# Tuning a nanobody against peptidyl-prolyl cis-trans isomerase C

The target is peptidyl-prolyl cis-trans isomerase C.

Target sequence: MTSVNASHILVKTEKEALDILHQIVAKEITFEDAARKYSFCPSKRQGGSLGNFGKGMMVQEFEEACFSDKNKVGDVVGPIKTQFGFHLIKINSRN

Starting nanobody (both chains numbered sequentially): QVQLVETGGGLVQPGGSLRLSCAASGFTFSDAGMGWARQVPGKGLEWVSYIYDSGSTYYQDSVKGRFTISRDNAKSTVYLQMNSLKPEDTAVYYCATGDPVILRGRGGISWGQGTQVTVSS

Here is the predicted structure of the unmutated complex.
């Protein structure tokens, strides 16, 4: 069984995503507060949380980032482009 | 419990129009993003259009300029106006709510029963 718990932030442009990422890395804002403030997605109300999911549940680019060996628990990954815009992804846990 | 009821499908000739409606209940509609996905015979499920709670919209490339998504928060209803219909638009159309990253055939999204759209002479 392979599953991931992740949170995300969706914005329209790569510039917005990079600006937010820089704020998170600099510890000026938490990932969760950034999601509440900036994300377009309904998950913003839960700090960007998507809960647990397995393969086959997410749009391809998002899923590839979440299940890639290159990205570790605690990482903030992105910007990742999808058909909806640009995502920042925080991997909270893997099973 | 979330309920989504699609109406407005049918048989239409190429170039024709249909308007789909989706009545929603069981959640705070104005806080939710809403969308239309379709199951094309022999293909997987794909987003056609999505409207965020902000009113911002998404359209897949194949329907841009022909389809318009809208919402009426007072009626808890989302609409899809489909113009200039083509045979390749033939599919079961599903109304959905949830985070749009979750669309690959399952889980975390609530779906209606679907409404058939058939574009054929």
């Amino acid at each position: 069984m392979t599953s991931v718990n992740a949170s995300h932030i969706l914005v329209k442009t790569e510039k917005e995503a990079l600006d937010i990422l820089h704020q998170i890395v600099a510890k000026e804002i938490t990932f969760e507060d950034a999601a509440r403030k900036y994300s377009f997605c309904p998950s913003k109300r839960q700090g960007g949380s998507l809960g647990n999911f397995g393969k086959g549940m997410m749009v391809q680019e998002f899923e590839e980032a979440c299940f890639s060996d290159k990205n570790k628990v605690g990482d903030v990954v992105g910007p990742i482009k999808t058909q909806f815009g640009f995502h920042l992804i925080k991997i909270n846990s893997r099973n | 419990q979330v309920q989504l009821v699609e109406t407005g499908g049918g048989l239409v000739q190429p170039g024709g129009s249909l308007r789909l409606s989706c009545a929603a209940s069981g959640f705070t509609f104005s806080d939710a993003g809403m969308g239309w996905a379709r199951q094309v015979p022999g293909k997987g499920l794909e987003w056609v259009s999505y409207i965020y709670d902000s009113g911002s919209t998404y359209y897949q490339d194949s329907v841009k300029g022909r389809f318009t998504i809208s919402r009426d928060n007072a009626k808890s209803t989302v609409y899809l106006q489909m113009n200039s219909l083509k045979p390749e638009d033939t599919a079961v159309y599903y109304c959905a709510t949830g985070d749009p990253v979750i669309l690959r055939g399952r889980g975390g999204i609530s779906w209606g029963q679907g409404t058939q759209v058939t574009v054929s002479s």

All structures and binding effects here, however plausible, are computed predictions rather than measurements.

## Trial 1

Here is the call for A32N with Y58N: predicted binding is up. In CDR2, Tyr58 hydrogen-bonds to the target's Gln83 and rests against Phe84. Asn58 keeps that bond and the Phe84 contact, and also bonds to Gln83's backbone. Asn32, in CDR1, grazes the target's Pro42. The added hydrogen bond may help, though neither substitution is tested alone. This pair becomes the incumbent.

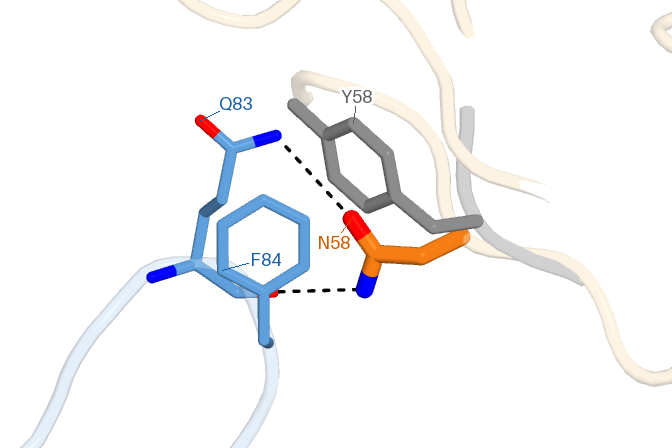
Y58N beside the target's Gln83 and Phe84, with the old side chain gray, the new one orange and target residues blue. In every panel, a dashed line is a polar contact in that particular model; the discussion ignores those that don't recur across predictions.

## Trial 2

Note: P100I with L103F is expected to weaken the complex greatly. In the incumbent's CDR3, Pro100 sits against the target's Cys41 and Phe84, and Leu103 shares a backbone hydrogen bond with Met57. The variant cannot be placed reliably, perhaps because the loop needs proline's rigidity.

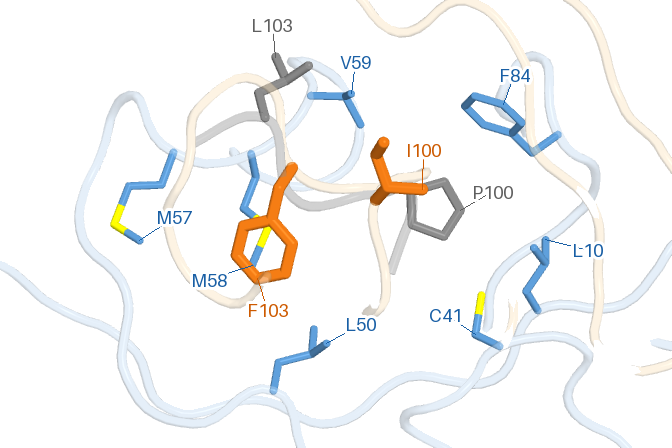
P100I and L103F near the target's Cys41, Met57 and Phe84.

## Trial 3

Here's the takeaway for P100L with R104K: modelled binding deteriorates sharply. Again no trustworthy complex emerges. The binder's Arg104 bonds to the target's Met57 through its backbone, which lysine could also do, so suspicion falls on losing Pro100.

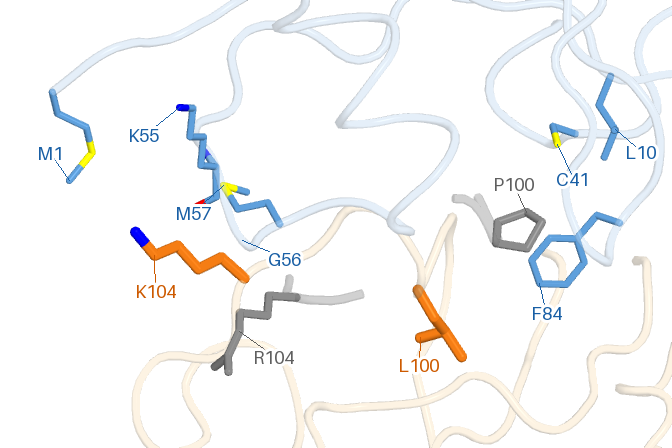
P100L and R104K laid onto the incumbent's pose, near the target's Cys41, Met57 and Phe84.

## Trial 4

Swapping in I102F and R104G is predicted to make the nanobody a stronger binder. In CDR3, Phe102 meets the target's Leu50 and Met58 as isoleucine did, offering these hydrophobic residues a broader surface. Gly104 gives up the Met57 backbone bond and only brushes Met58 and Val59. Better packing or a freer loop could be responsible. Both substitutions carry forward.

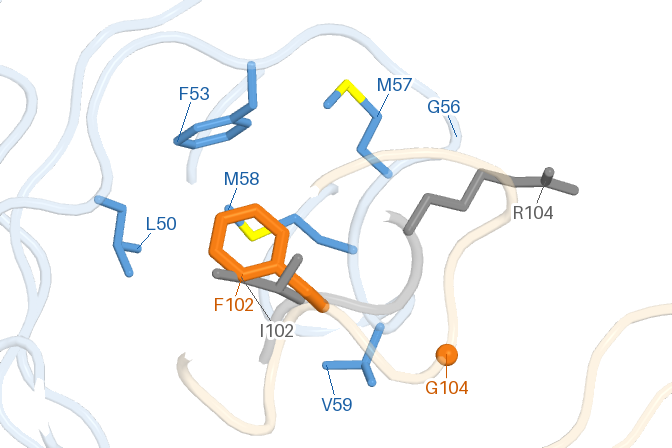
I102F and R104G near the target's Leu50, Met57, Met58 and Val59.

## Trial 5

The computed outcome for D99G with G104V, compared with the incumbent, is a large loss. CDR3's Asp99 hydrogen-bonds to the target's His8 and Ser43 while touching Cys41 and Leu50. Glycine removes that anchoring side chain, and Val104 may constrain the loop. Either could explain why the variant finds no dependable position.

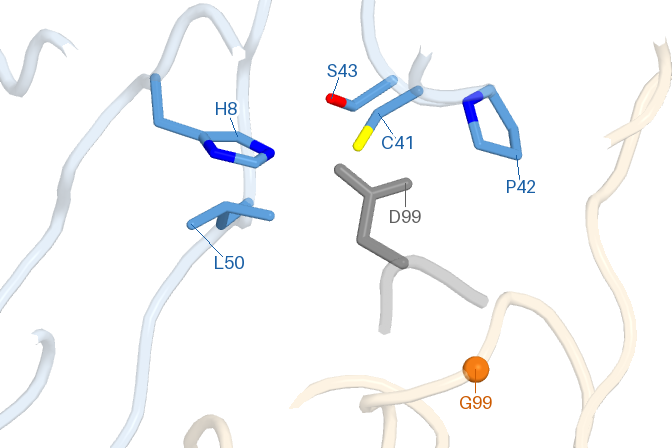
D99G laid onto the incumbent's pose, near the target's His8, Cys41, Ser43 and Leu50.

## Trial 6

Here is the call for G33M with P100V: predicted binding is far down. CDR1's Gly33 skims the target's Pro42, possibly leaving little room for methionine, and valine removes the proline ring lying against Cys41 and Phe84. The resulting complex is too uncertain to interpret.

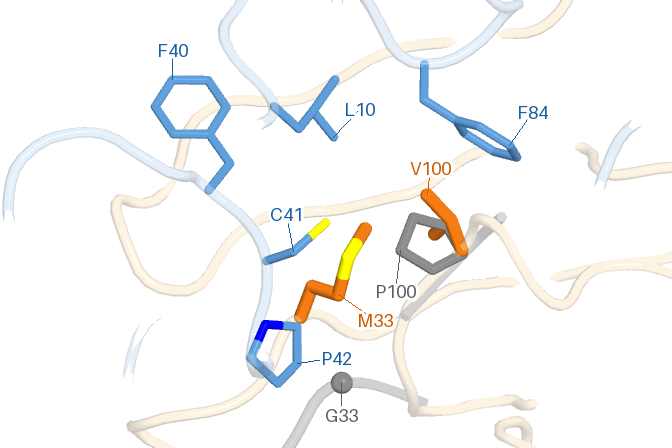
G33M and P100V near the target's Cys41, Pro42 and Phe84.

## Trial 7

Note: D31N with D53I is expected to weaken the complex considerably. Asp31 in CDR1 and Asp53 in CDR2 both form salt bridges with the target's Arg45. Asn31 still touches it but loses the bridge and a backbone hydrogen bond, while Ile53 leans on Pro42 instead. Stripping both negative charges from beside an arginine is the likely cost.

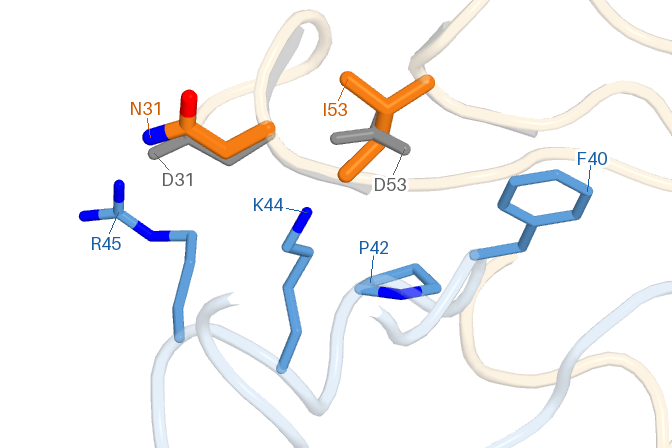
D31N and D53I near the target's Pro42, Lys44 and Arg45.

## Trial 8

Here's the takeaway for D53L with G107R: modelled binding deteriorates markedly. Leu53 trades the salt bridge to the target's Arg45 for glancing contacts. In CDR3, Gly107 lies lightly against the target's Gly56 and Met57, whereas Arg107 just reaches Asn52. The binder's Asp99 also loosens its hold on Ser43. The result again suggests that position 53 needs its charge, though Arg107 may contribute.

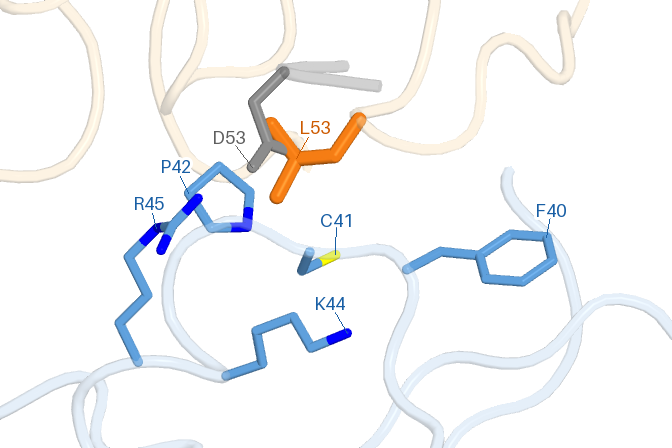
D53L near the target's Phe40, Pro42, Lys44 and Arg45.

## Trial 9

Swapping in Y52W and F102Y is predicted to make the nanobody a weaker binder. CDR2's Trp52 keeps tyrosine's contacts with the target's Leu10 and Phe40 and adds Cys41 and Phe84. Tyr102 adds a hydrogen bond to the target's Leu50 backbone. However, the binder loses Asp31's salt bridge to Arg45 and framework Trp47's bond to Gln83, so the bulkier rings may shift its seating.

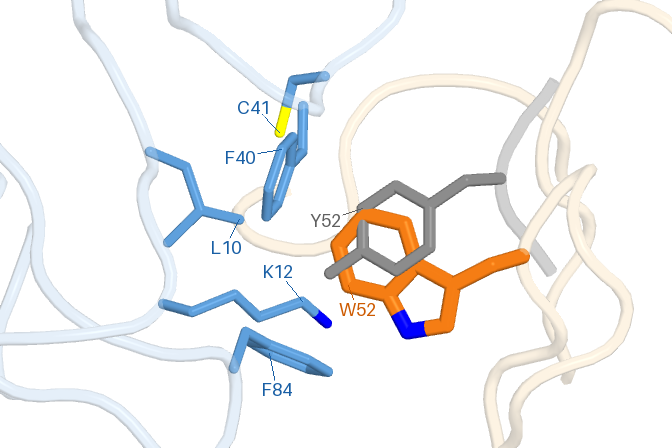
Y52W near the target's Leu10, Phe40, Cys41 and Phe84.

## Trial 10

The computed outcome for V101A, relative to the incumbent, is a loss. CDR3's Val101 nestles among the target's Leu50, Met58, Val59 and Phe62. Alanine keeps the backbone hydrogen bond to Val59, but of that packing only Phe62 remains. A lone methyl group probably underfills this hydrophobic pocket.

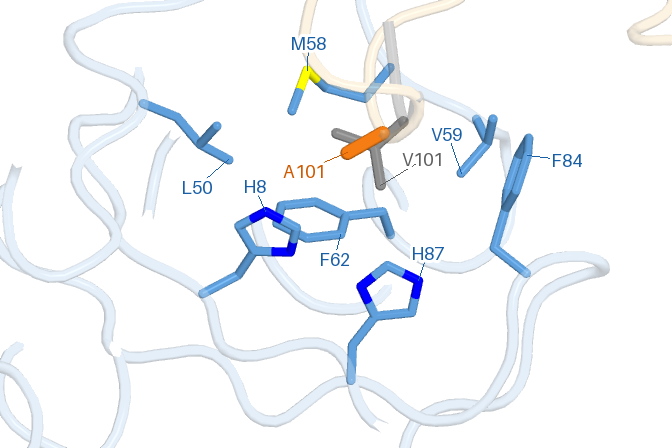
V101A among the target's Leu50, Met58, Val59 and Phe62.

## Trial 11

Here is the call for S54D: predicted binding is up. CDR2's Ser54 has no lasting contact, and aspartate merely grazes the target's Phe40, so contacts do not explain the gain. Longer-range attraction to the target's basic residues is one possibility. Asp54 joins the incumbent.

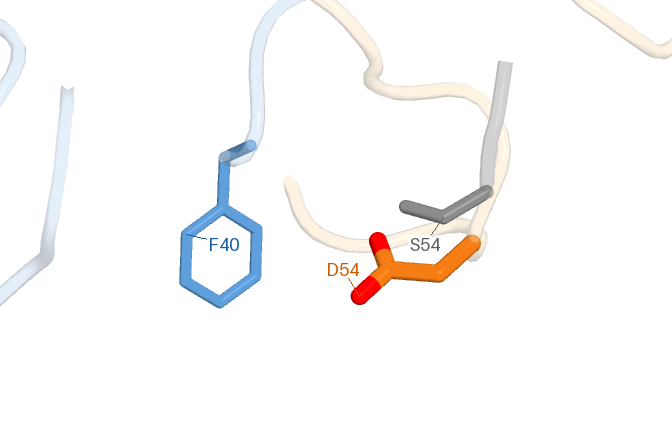
S54D beside the target's Phe40.

## Trial 12

Note: D54E with P100R is expected to weaken the complex severely. Glu54 preserves the charge near the target's Phe40, while arginine brings a long, charged side chain to proline's site against Cys41 and Phe84. No credible arrangement results, and the loss of Pro100 is the likelier cause.

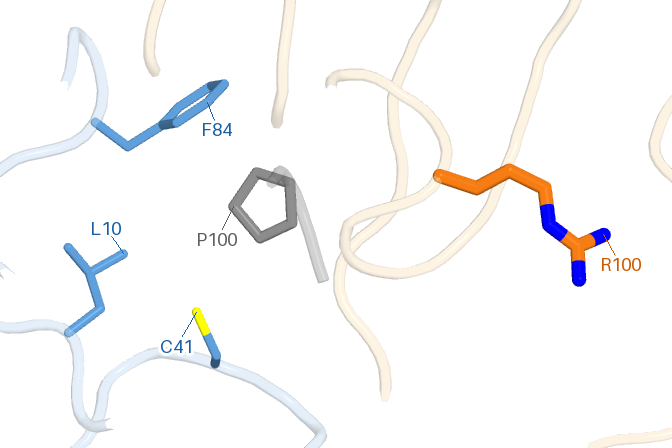
P100R laid onto the incumbent's pose, near the target's Leu10, Cys41 and Phe84.

## Trial 13

Here's the takeaway for F29S: modelled binding deteriorates. Neither residue makes persistent contact with the target. Phenylalanine here commonly tucks into the nanobody and supports CDR1, so serine may unsettle the loop carrying Asp31.

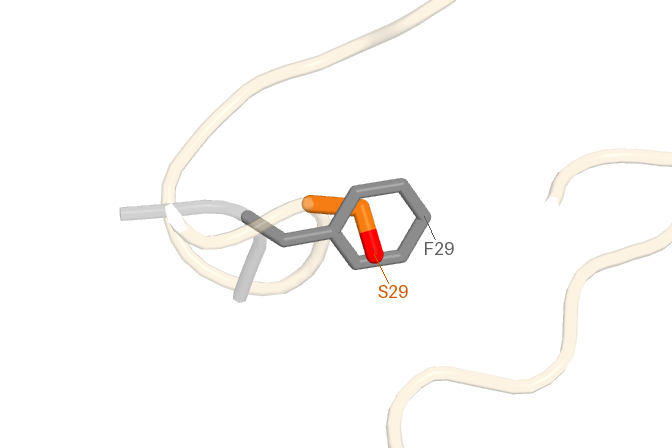
F29S, with no target residue close enough to draw.

## Trial 14

Swapping in D31K and G108V is predicted to make the nanobody a weaker binder. Lys31 keeps its backbone hydrogen bond and contact with the target's Arg45, but replaces a salt bridge with like charges, which probably repel. In CDR3, Val108 also loses glycine's faint contact with the target's Met57.

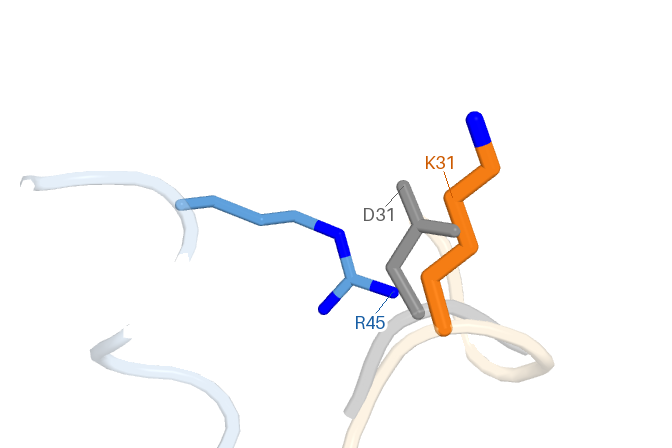
D31K beside the target's Arg45.

## Trial 15

The computed outcome for I109G, against the incumbent, is a large gain. Neither residue at this CDR3 position steadily touches the target. Yet the binder's Gly105 and Gly107 now form backbone hydrogen bonds with the target's Met57, and framework Asp61 bonds to Gln83. Glycine plausibly frees the loop to settle against the target. This variant becomes the incumbent.

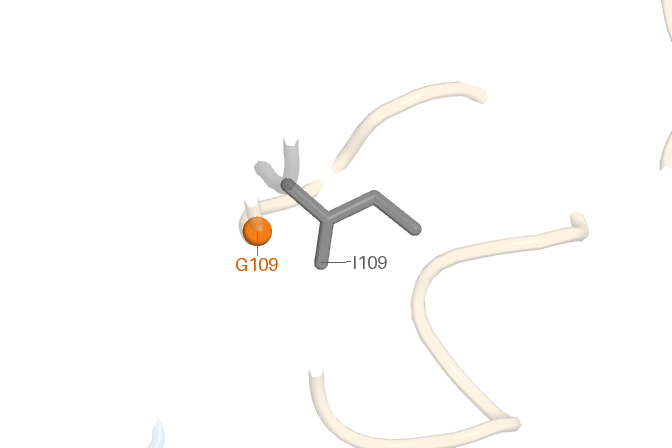
I109G, with no target residue near enough to show.

## Trial 16

Here is the call for G98E: predicted binding is far down. Both residues only skim the target's Pro42 from CDR3. The binder gains hydrogen bonds from CDR2, but loses Asp31's packing against the target's Arg45 and the contacts of Trp47 and Asp61 with Gln83. A side chain here may distort the loop or tilt the binder.

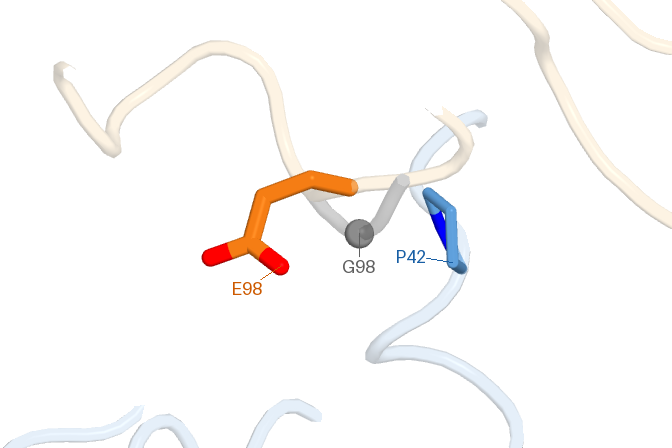
G98E beside the target's Pro42.

## What this target wants

The best design carries A32N, S54D, Y58N, I102F, R104G and I109G. It is predicted to bind far better than the start, with a confidently modelled interface.

Final sequence: QVQLVETGGGLVQPGGSLRLSCAASGFTFSDNGMGWARQVPGKGLEWVSYIYDDGSTNYQDSVKGRFTISRDNAKSTVYLQMNSLKPEDTAVYYCATGDPVFLGGRGGGSWGQGTQVTVSS

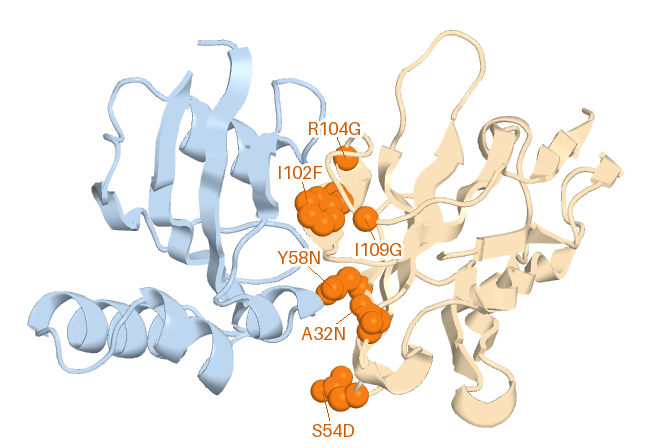
The final complex, with the target pale blue, the binder pale orange and side chains that differ from the start as orange spheres.

The predictions favor a CDR3 with Asp99 bonding to the target's His8 and Ser43, Pro100 against Cys41 and Phe84, Val101 filling the hydrophobic pocket, and Phe102 covering Leu50 and Met58. They also favor glycine at 98 and a glycine-rich stretch from 104 to 109, whose backbone engages the target's Met57.

Around this core, they favor aspartates at binder positions 31, 53 and 54, with Asp31 pairing with the target's Arg45. Tyr52 covers the target's Leu10 and Phe40, while Trp47, Asn58 and Asp61 meet the patch formed by Gln83 and Phe84.

They disfavor removing negative charge near the target's Arg45, shrinking the binder's Val101 or Phe29, and enlarging Tyr52 and Phe102 together. Replacing Pro100 also looks risky, although every such trial includes a second substitution.